User: This nanobody is designed against the phage-related minor tail protein of Mannheimia haemolytica, or possibly one domain of it.

Target: MATGASSEDMAKIAISSMQQFGIKEEDIGRALDMAVAAGQAGSFELAYMASWLPQQMAAAKQAGLSSIEGFERLLIANQQARVTAGTSDEAGNNLVNLLGKITAKETNERFKNIEYKSVEDQT

Starting nanobody: QVQLQESGGGLVQAGGSLRLSCAASGNLRSFDAVGWYRQAPGKEREFVAGILLTTPLYADSVKGRFTISRDNAKNTVYLQMNSLKPEDTAVYYCAALRANEEPGYWGQGTQVTVSS

Modelled complex:
Amino acid sequence: MATGASSEDMAKIAISSMQQFGIKEEDIGRALDMAVAAGQAGSFELAYMASWLPQQMAAAKQAGLSSIEGFERLLIANQQARVTAGTSDEAGNNLVNLLGKITAKETNERFKNIEYKSVEDQT
Amino acid sequence: QVQLQESGGGLVQAGGSLRLSCAASGNLRSFDAVGWYRQAPGKEREFVAGILLTTPLYADSVKGRFTISRDNAKNTVYLQMNSLKPEDTAVYYCAALRANEEPGYWGQGTQVTVSS
Repeated sequence: MATGASSEDMAKIAISSMQQFGIKEEDIGRALDMAVAAGQAGSFELAYMASWLPQQMAAAKQAGLSSIEGFERLLIANQQARVTAGTSDEAGNNLVNLLGKITAKETNERFKNIEYKSVEDQT
Repeated sequence: QVQLQESGGGLVQAGGSLRLSCAASGNLRSFDAVGWYRQAPGKEREFVAGILLTTPLYADSVKGRFTISRDNAKNTVYLQMNSLKPEDTAVYYCAALRANEEPGYWGQGTQVTVSS
């Protein structure tokens, strides 16, 4: 268990990973170890994971992403978003927005609306 | 305006493999997510695999069987599909998305048919 991590932060991550990604009790310790390691290796810190992962997992779940493998990939994505963002909150929010777009009905129906983009000034 | 063009679809027996390609007319690095969706007959379009920033993501139904990759020099995204099943039969669409822009960009699709 990483030193310096708040027990509240760890609990938030654990509860949401179970609720959103269906991560089973037997795998929670491993999921938390991944989160701690990612925060130590990258600039997206554990406290911000507690703030953003619940919302991110909810959005990613709708894309069919789940389990501990999906959780690990989400941790990696946050570190990558942090490289180009000015703050961890910006990174977290950007990732929520992207995840929402992946599953949005508008994105799934975008093919139907390509012609509307070319006629945008008629309304 | 960016155009996406899929290739590599076709007919394959169950257990076989196909590799899909998506070539972009614009710089794929400018997108925050690139990836693949599919639509089977009578079903809604669903996410298959994507690269979110630099991190690959996979739908549970294809995990372990499909691999997504990107070649920035060729401006191309690939989907390696192994251990194909009849339920993978669908039209596969390439898509590219930006966080600050709607709607995303889509290809015309390529048919994948997996026979038993």

How does it sit?

Expert: All structures here are computed rather than measured, as is every verdict on whether a change helps, hurts or preserves binding. Numbering is sequential along each chain, with no antibody scheme.

The nanobody lies against a mostly helical surface. CDR2 spans target L65, R73, I76, Q80, A81, L95, L98 and L99, while CDR3 gathers around target K101. In the framework, Y37 and F47 meet target I102, R45, Y93 and W106 meet target F111, and K63 forms a salt bridge with target E69. This is the first template, the design on which changes are made and against which each variant is judged.

User: A99 in CDR3 touches target L98, and its backbone hydrogen-bonds to target K101. Does A99T leave predicted affinity intact?

Expert: Yes, predicted affinity is about the same. Threonine keeps the backbone bond and touches target N94 instead of L98, while binder E102 stops resting against target K101. The position seems to tolerate a small polar group.

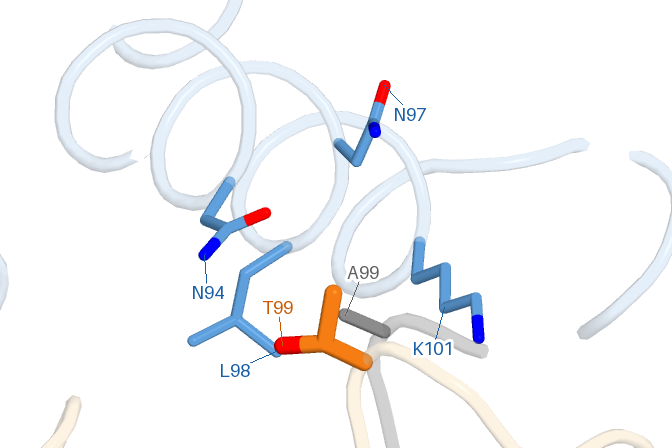
Close-up of A99T with target N94, N97, L98 and K101, showing the old side chain in gray, the new one in orange and target residues in blue. Each close-up shows one of several predicted models, with close polar atoms joined by dashes; the text follows the consensus of the predictions, so the two can differ.

User: D32 in CDR1 contacts target L98, and L57 in CDR2 contacts target L65 and R73. Does D32I+L57W make the modelled association less stable?

Expert: Yes, much less stable in the prediction, with no reliable pose. Tryptophan may be too bulky for the leucine's place, but either change could be responsible.

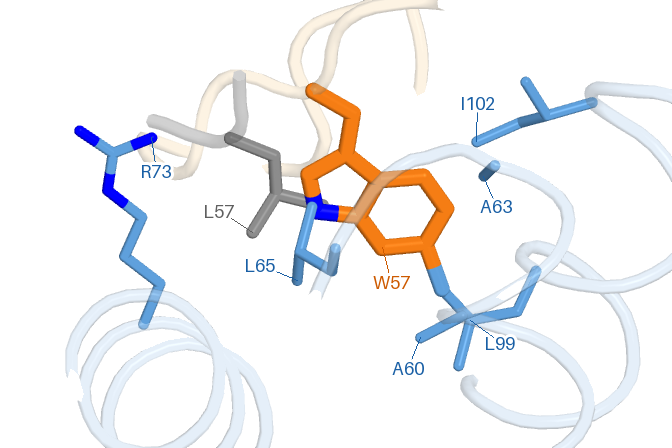
Close-up of L57W with target A60, A63, L65, R73, L99 and I102.

User: R98 in CDR3 makes a backbone hydrogen bond to target K101. Where does R98Q land relative to the template?

Expert: On par in predicted binding. Glutamine keeps that bond, which plausibly needs no particular side chain. Nearby, binder N100 replaces A99 as a backbone partner of target K101, and binder E102 loses its packing there.

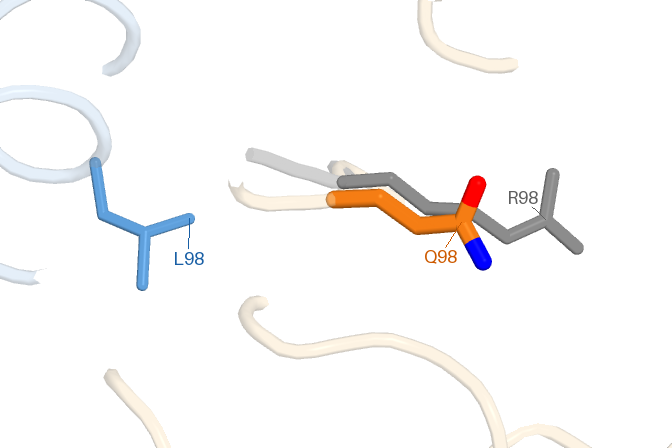
Close-up of R98Q with target L98.

User: L57 lies against target L65 and R73. True or false: L57S would cost some predicted binding.

Expert: True, predicted binding is lost, and no dependable pose emerges. Serine is small and polar, so it probably cannot cover the target leucine and the hydrocarbon stem of the arginine.

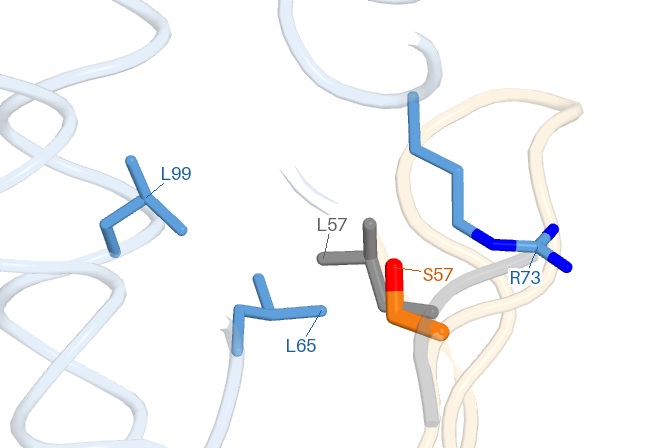
Close-up of L57S with target L65, R73 and L99.

User: Back to A99, with its contact to target L98 and backbone bond to K101. Would A99S make the modelled binding worse or better?

Expert: Neither, as modelled. Serine still touches target L98, though the backbone bond disappears. That bond looks dispensable, and the template keeps alanine.

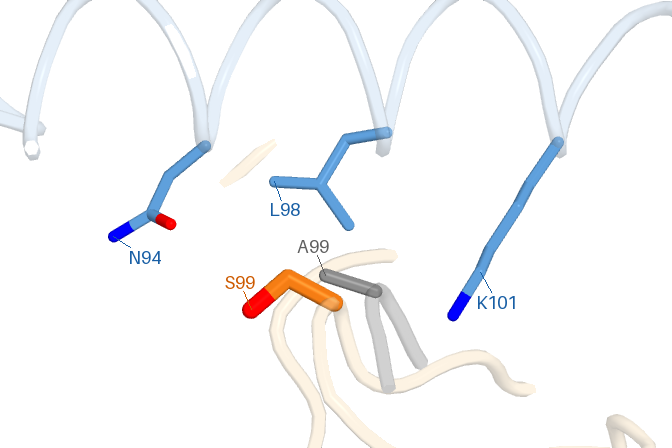
Close-up of A99S with target N94, L98 and K101.

User: L52 in CDR2 nestles among target L95, L98 and L99, and R98 bonds to target K101 through its backbone. Would L52K+R98K tighten or loosen the predicted grip?

Expert: Loosen it greatly, by prediction, leaving no trustworthy pose. Burying a charge among three leucines is costly, so L52K is the likelier culprit, although it is not tested alone.

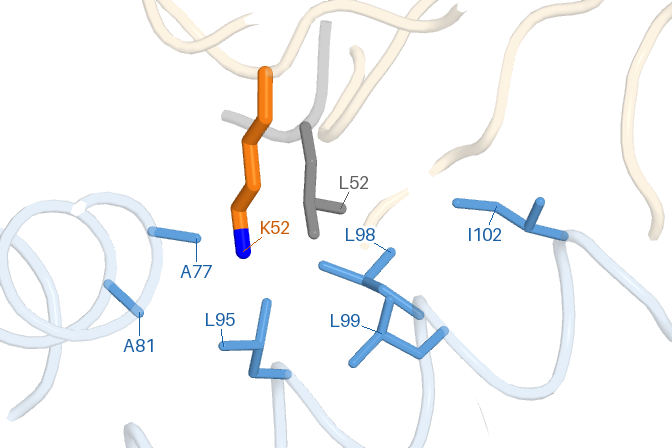
Close-up of L52K, with the variant laid onto the earlier design's pose, showing target A77, A81, L95, L98, L99 and I102.

User: Besides L52 in that leucine cluster, CDR2 has Y58 grazing target L65. Does L52R+Y58I leave predicted affinity intact?

Expert: No, predicted affinity drops sharply, again without a credible pose. Y58I may contribute, but both variants with a positive charge at 52 fare badly, suggesting that this patch wants a nonpolar partner.

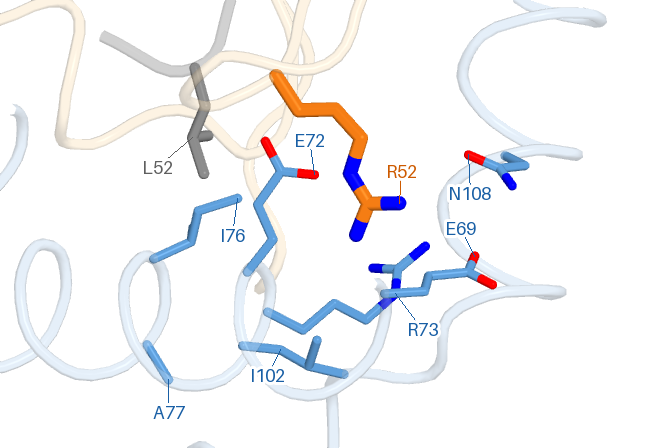
Close-up of L52R with target E69, E72, R73, I76, A77, I102 and N108.

User: Does L52V, at the same spot against target L95, L98 and L99, make the modelled association less stable?

Expert: No, the modelled association becomes more stable, and this variant is the new template. The pose shifts, with valine meeting target L98 and I102. Staying nonpolar while reaching I102 may help, though the shift makes the cause hard to isolate.

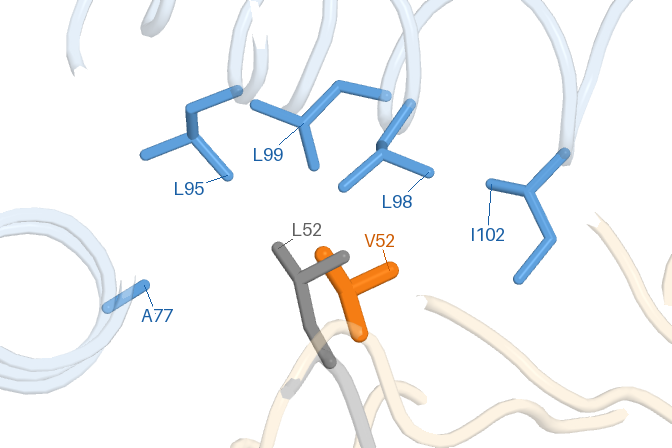
Close-up of L52V with target A77, L95, L98, L99 and I102.

User: L97 in CDR3 rests against target K101 and I102. Where does L97R land relative to the template?

Expert: Below it in predicted binding. Arginine loses target I102 and brings its positive charge close to target K101. The backbone bonds from binder R98 and A99 to that lysine vanish, as does binder T54's bond to target Q80, although T55 gains one to the target R73 backbone. Repulsion and lost nonpolar contact are plausible causes.

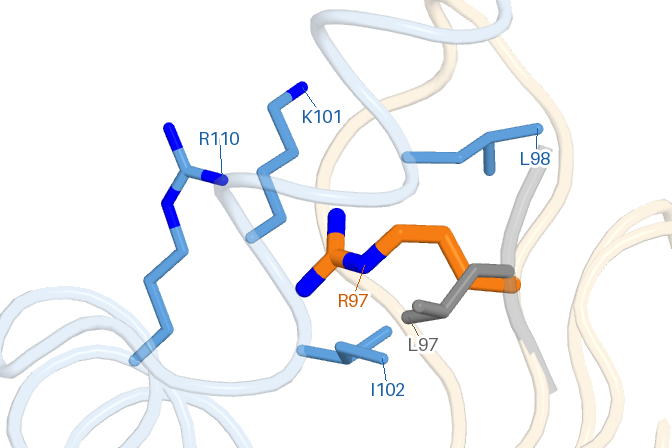
Close-up of L97R with target L98, K101, I102 and R110.

User: In this template's CDR2, L53 touches target Q80, A81 and L98, while T55 touches target R73 and hydrogen-bonds to Q80. True or false: L53F+T55V would cost predicted binding.

Expert: False; it gains predicted binding, and both changes are carried forward. Phenylalanine keeps the leucine's partners and adds target L95. Valine gives up the hydrogen bond but meets target L65, R73 and A77. Binder T54 also loses its bond to Q80, and F47 leaves target A63. Broader nonpolar contact appears to outweigh these losses, though neither change can take the credit alone.

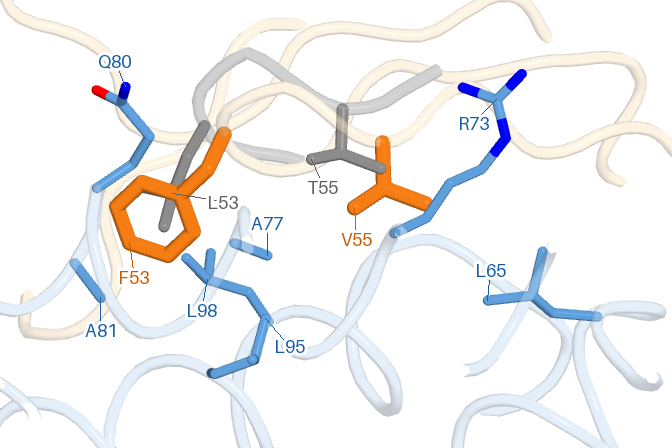
Close-up of L53F+T55V with target L65, R73, A77, Q80, A81, L95 and L98.

User: G35 in CDR1 only brushes target I102. Would G35H make the modelled binding worse or better?

Expert: Neither, as modelled, so glycine stays. Histidine settles against target I102, but the pose shifts and binder V52 loses that same residue. Other contacts are traded too, with binder F53 gaining target N94 and T54 losing Q80. The gains and losses seem to cancel.

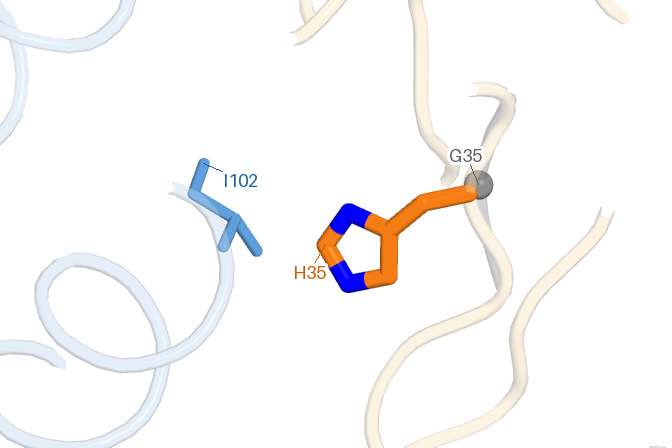
Close-up of G35H with target I102, the old binder laid onto the new pose.

User: F53 spans target Q80, A81, L95 and L98. Would F53M tighten or loosen the predicted grip?

Expert: Neither, likely, and the template keeps phenylalanine. Methionine touches only target A77 and A81, yet predicted binding holds. The ring's reach to the two leucines therefore seems not to be essential.

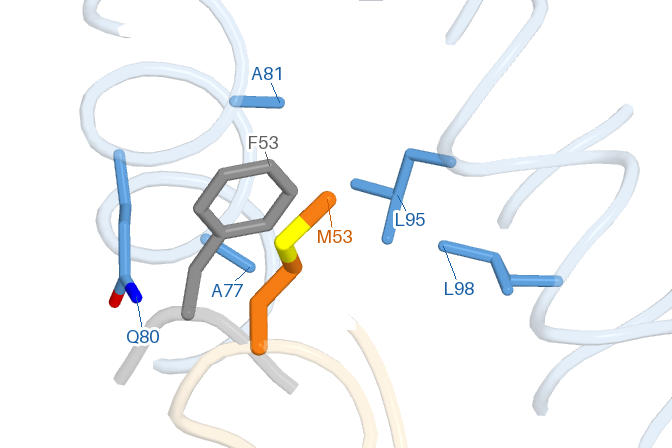
Close-up of F53M with target A77, Q80, A81, L95 and L98.

User: In CDR2, I51 skims target I102 and Y58 skims target A63. Does I51P+Y58D leave predicted affinity intact?

Expert: No, predicted affinity drops. Proline makes no lasting contact, and aspartate just grazes target A63 and G64. Binder V52 loses target L98 and F53 loses L95, despite new hydrogen bonds from binder T54 and P56 to target Q80 and R73. Either change might disturb how the loop presents its nonpolar side chains.

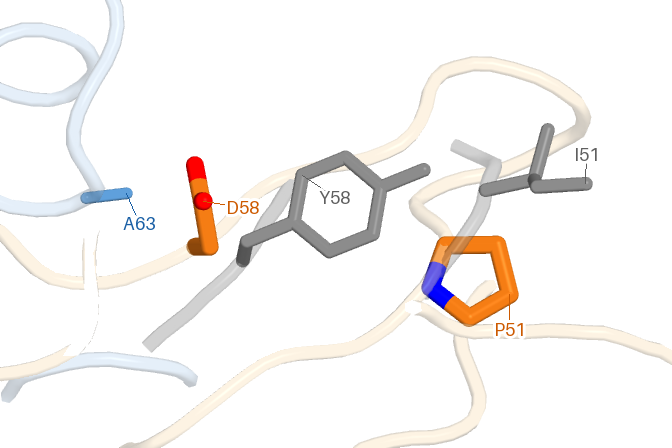
Close-up of I51P+Y58D with target A63.

User: V34 in CDR1 has slight contact with target I102, and V55 sits against target L65, R73 and A77. Does V34Y+V55P make the modelled association less stable?

Expert: Yes, far less stable in the prediction. The pose shifts, tyrosine still hardly reaches target I102, and proline keeps R73 and A77 but loses L65. That loss scarcely explains so large a drop. Tyrosine might crowd the nanobody's core, or proline might strain CDR2.

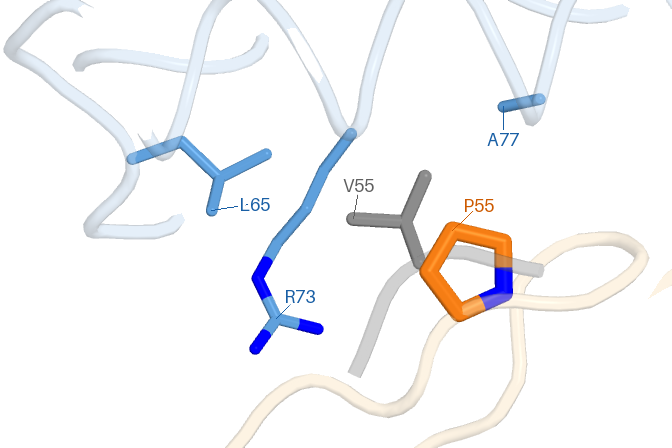
Close-up of V55P with target L65, R73 and A77.

User: F53 covers target Q80, A81, L95 and L98, and L57 now touches target A63 and L65. Where does F53L+L57P land relative to the template?

Expert: Below it in predicted binding. Leucine meets target A77 and A81, and proline keeps only A63, while binder T54 gains contact with target I76 and bonds to the R73 and A77 backbones. Methionine at 53 has the same two partners without penalty, so suspicion falls on L57P, though it is not isolated.

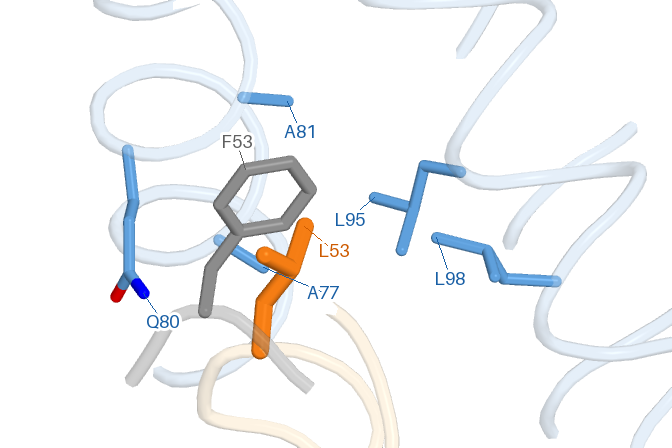
Close-up of F53L with target A77, Q80, A81, L95 and L98.

User: Take L57 alone, against target A63 and L65. True or false: L57Q would cost predicted binding.

Expert: True, predicted binding is lost. Glutamine keeps target A63 and bonds to the target L99 backbone, but lets go of L65. Binder Y37 also loses its packing against target I102, while T54 gains bonds to R73. As with serine, a polar group seems a poor substitute for leucine here, even when it finds a hydrogen bond.

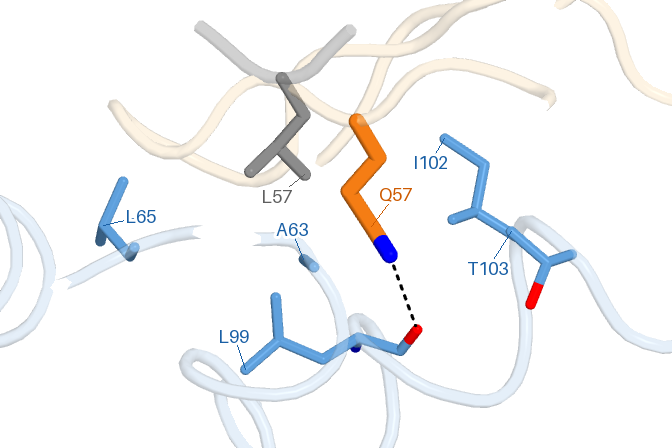
Close-up of L57Q with target A63, L65, L99, I102 and T103.

User: P56 in CDR2 leans on target R73. Would P56V make the modelled binding worse or better?

Expert: Neither, as modelled, so proline stays. Valine merely brushes target L65, but binder T54 picks up target I76 and a bond to the R73 backbone, and F53 adds target A77. These neighbours may compensate.

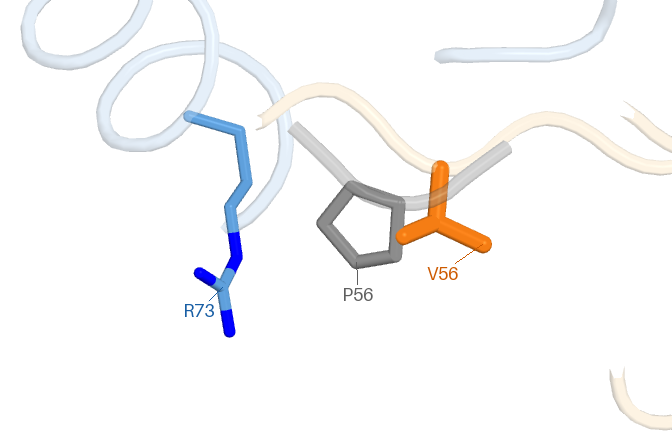
Close-up of P56V with target R73.

User: In the current template, V52 contacts target L98, L99 and I102. Would V52F tighten or loosen the predicted grip?

Expert: Tighten it, by prediction, and the change is kept. The pose shifts, with phenylalanine against target L98 and I102. Binder A33 gains target L98, and framework E44 touches and hydrogen-bonds to target N108. Binder Y37 loses its bond to the target I102 backbone, F47 leaves T103, and T54 leaves Q80. Since both a smaller and a larger residue improve on leucine, nonpolar character and the resulting pose probably matter more than size.

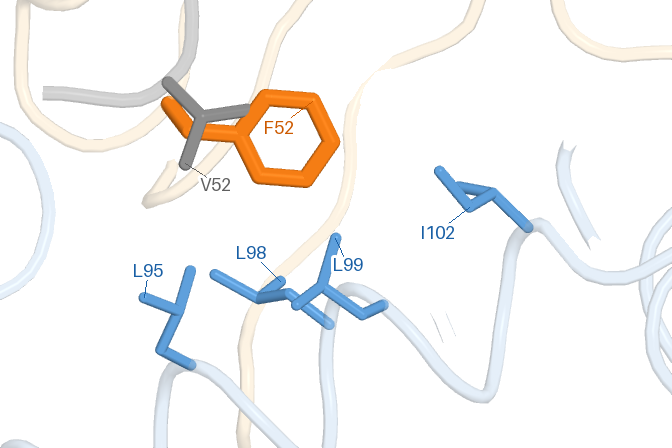
Close-up of V52F with target L95, L98, L99 and I102.

User: Which design comes out best overall?

Expert: The one carrying L52F+L53F+T55V, all in CDR2. Its predicted binding is far better than the starting design's, and its interface is modelled with confidence.

Final nanobody: QVQLQESGGGLVQAGGSLRLSCAASGNLRSFDAVGWYRQAPGKEREFVAGIFFTVPLYADSVKGRFTISRDNAKNTVYLQMNSLKPEDTAVYYCAALRANEEPGYWGQGTQVTVSS

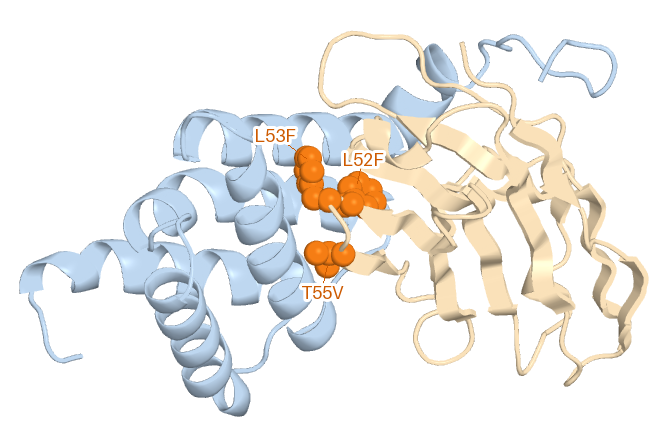
The whole final complex, with the target in pale blue, the binder in pale orange and side chains that differ from the start as orange spheres.

User: What does this target want from a binder?

Expert: The predictions favor a nonpolar CDR2 face. Position 52 does best with phenylalanine against target L98 and I102. Phenylalanine at 53 reaches target Q80, A81, L95 and L98, with methionine about as good. Valine at 55, introduced alongside it, covers target R73, I76, A77 and Q80. Position 57 favors leucine against target L65 and R73.

The framework supports this face, though its role is seen only through contacts. Binder Y37 and F47 cover target I102, and Y37, R45 and W106 meet target F111. Around them, binder E44 bonds to target N108, D60 bonds to target G64 and S66, and K63 pairs with target E69. Binder positions 35, 56, 98 and 99 tolerate the changes tried, without predicted gain.

The predictions argue against polar residues at 57 and arginine at 97, beside target K101. With less certainty, because they come from paired changes, they also argue against positive charge at 52, tryptophan at 57 and proline at 51, 55 or 57. Above all, they disfavor giving up nonpolar CDR2 contact in exchange for extra hydrogen bonds.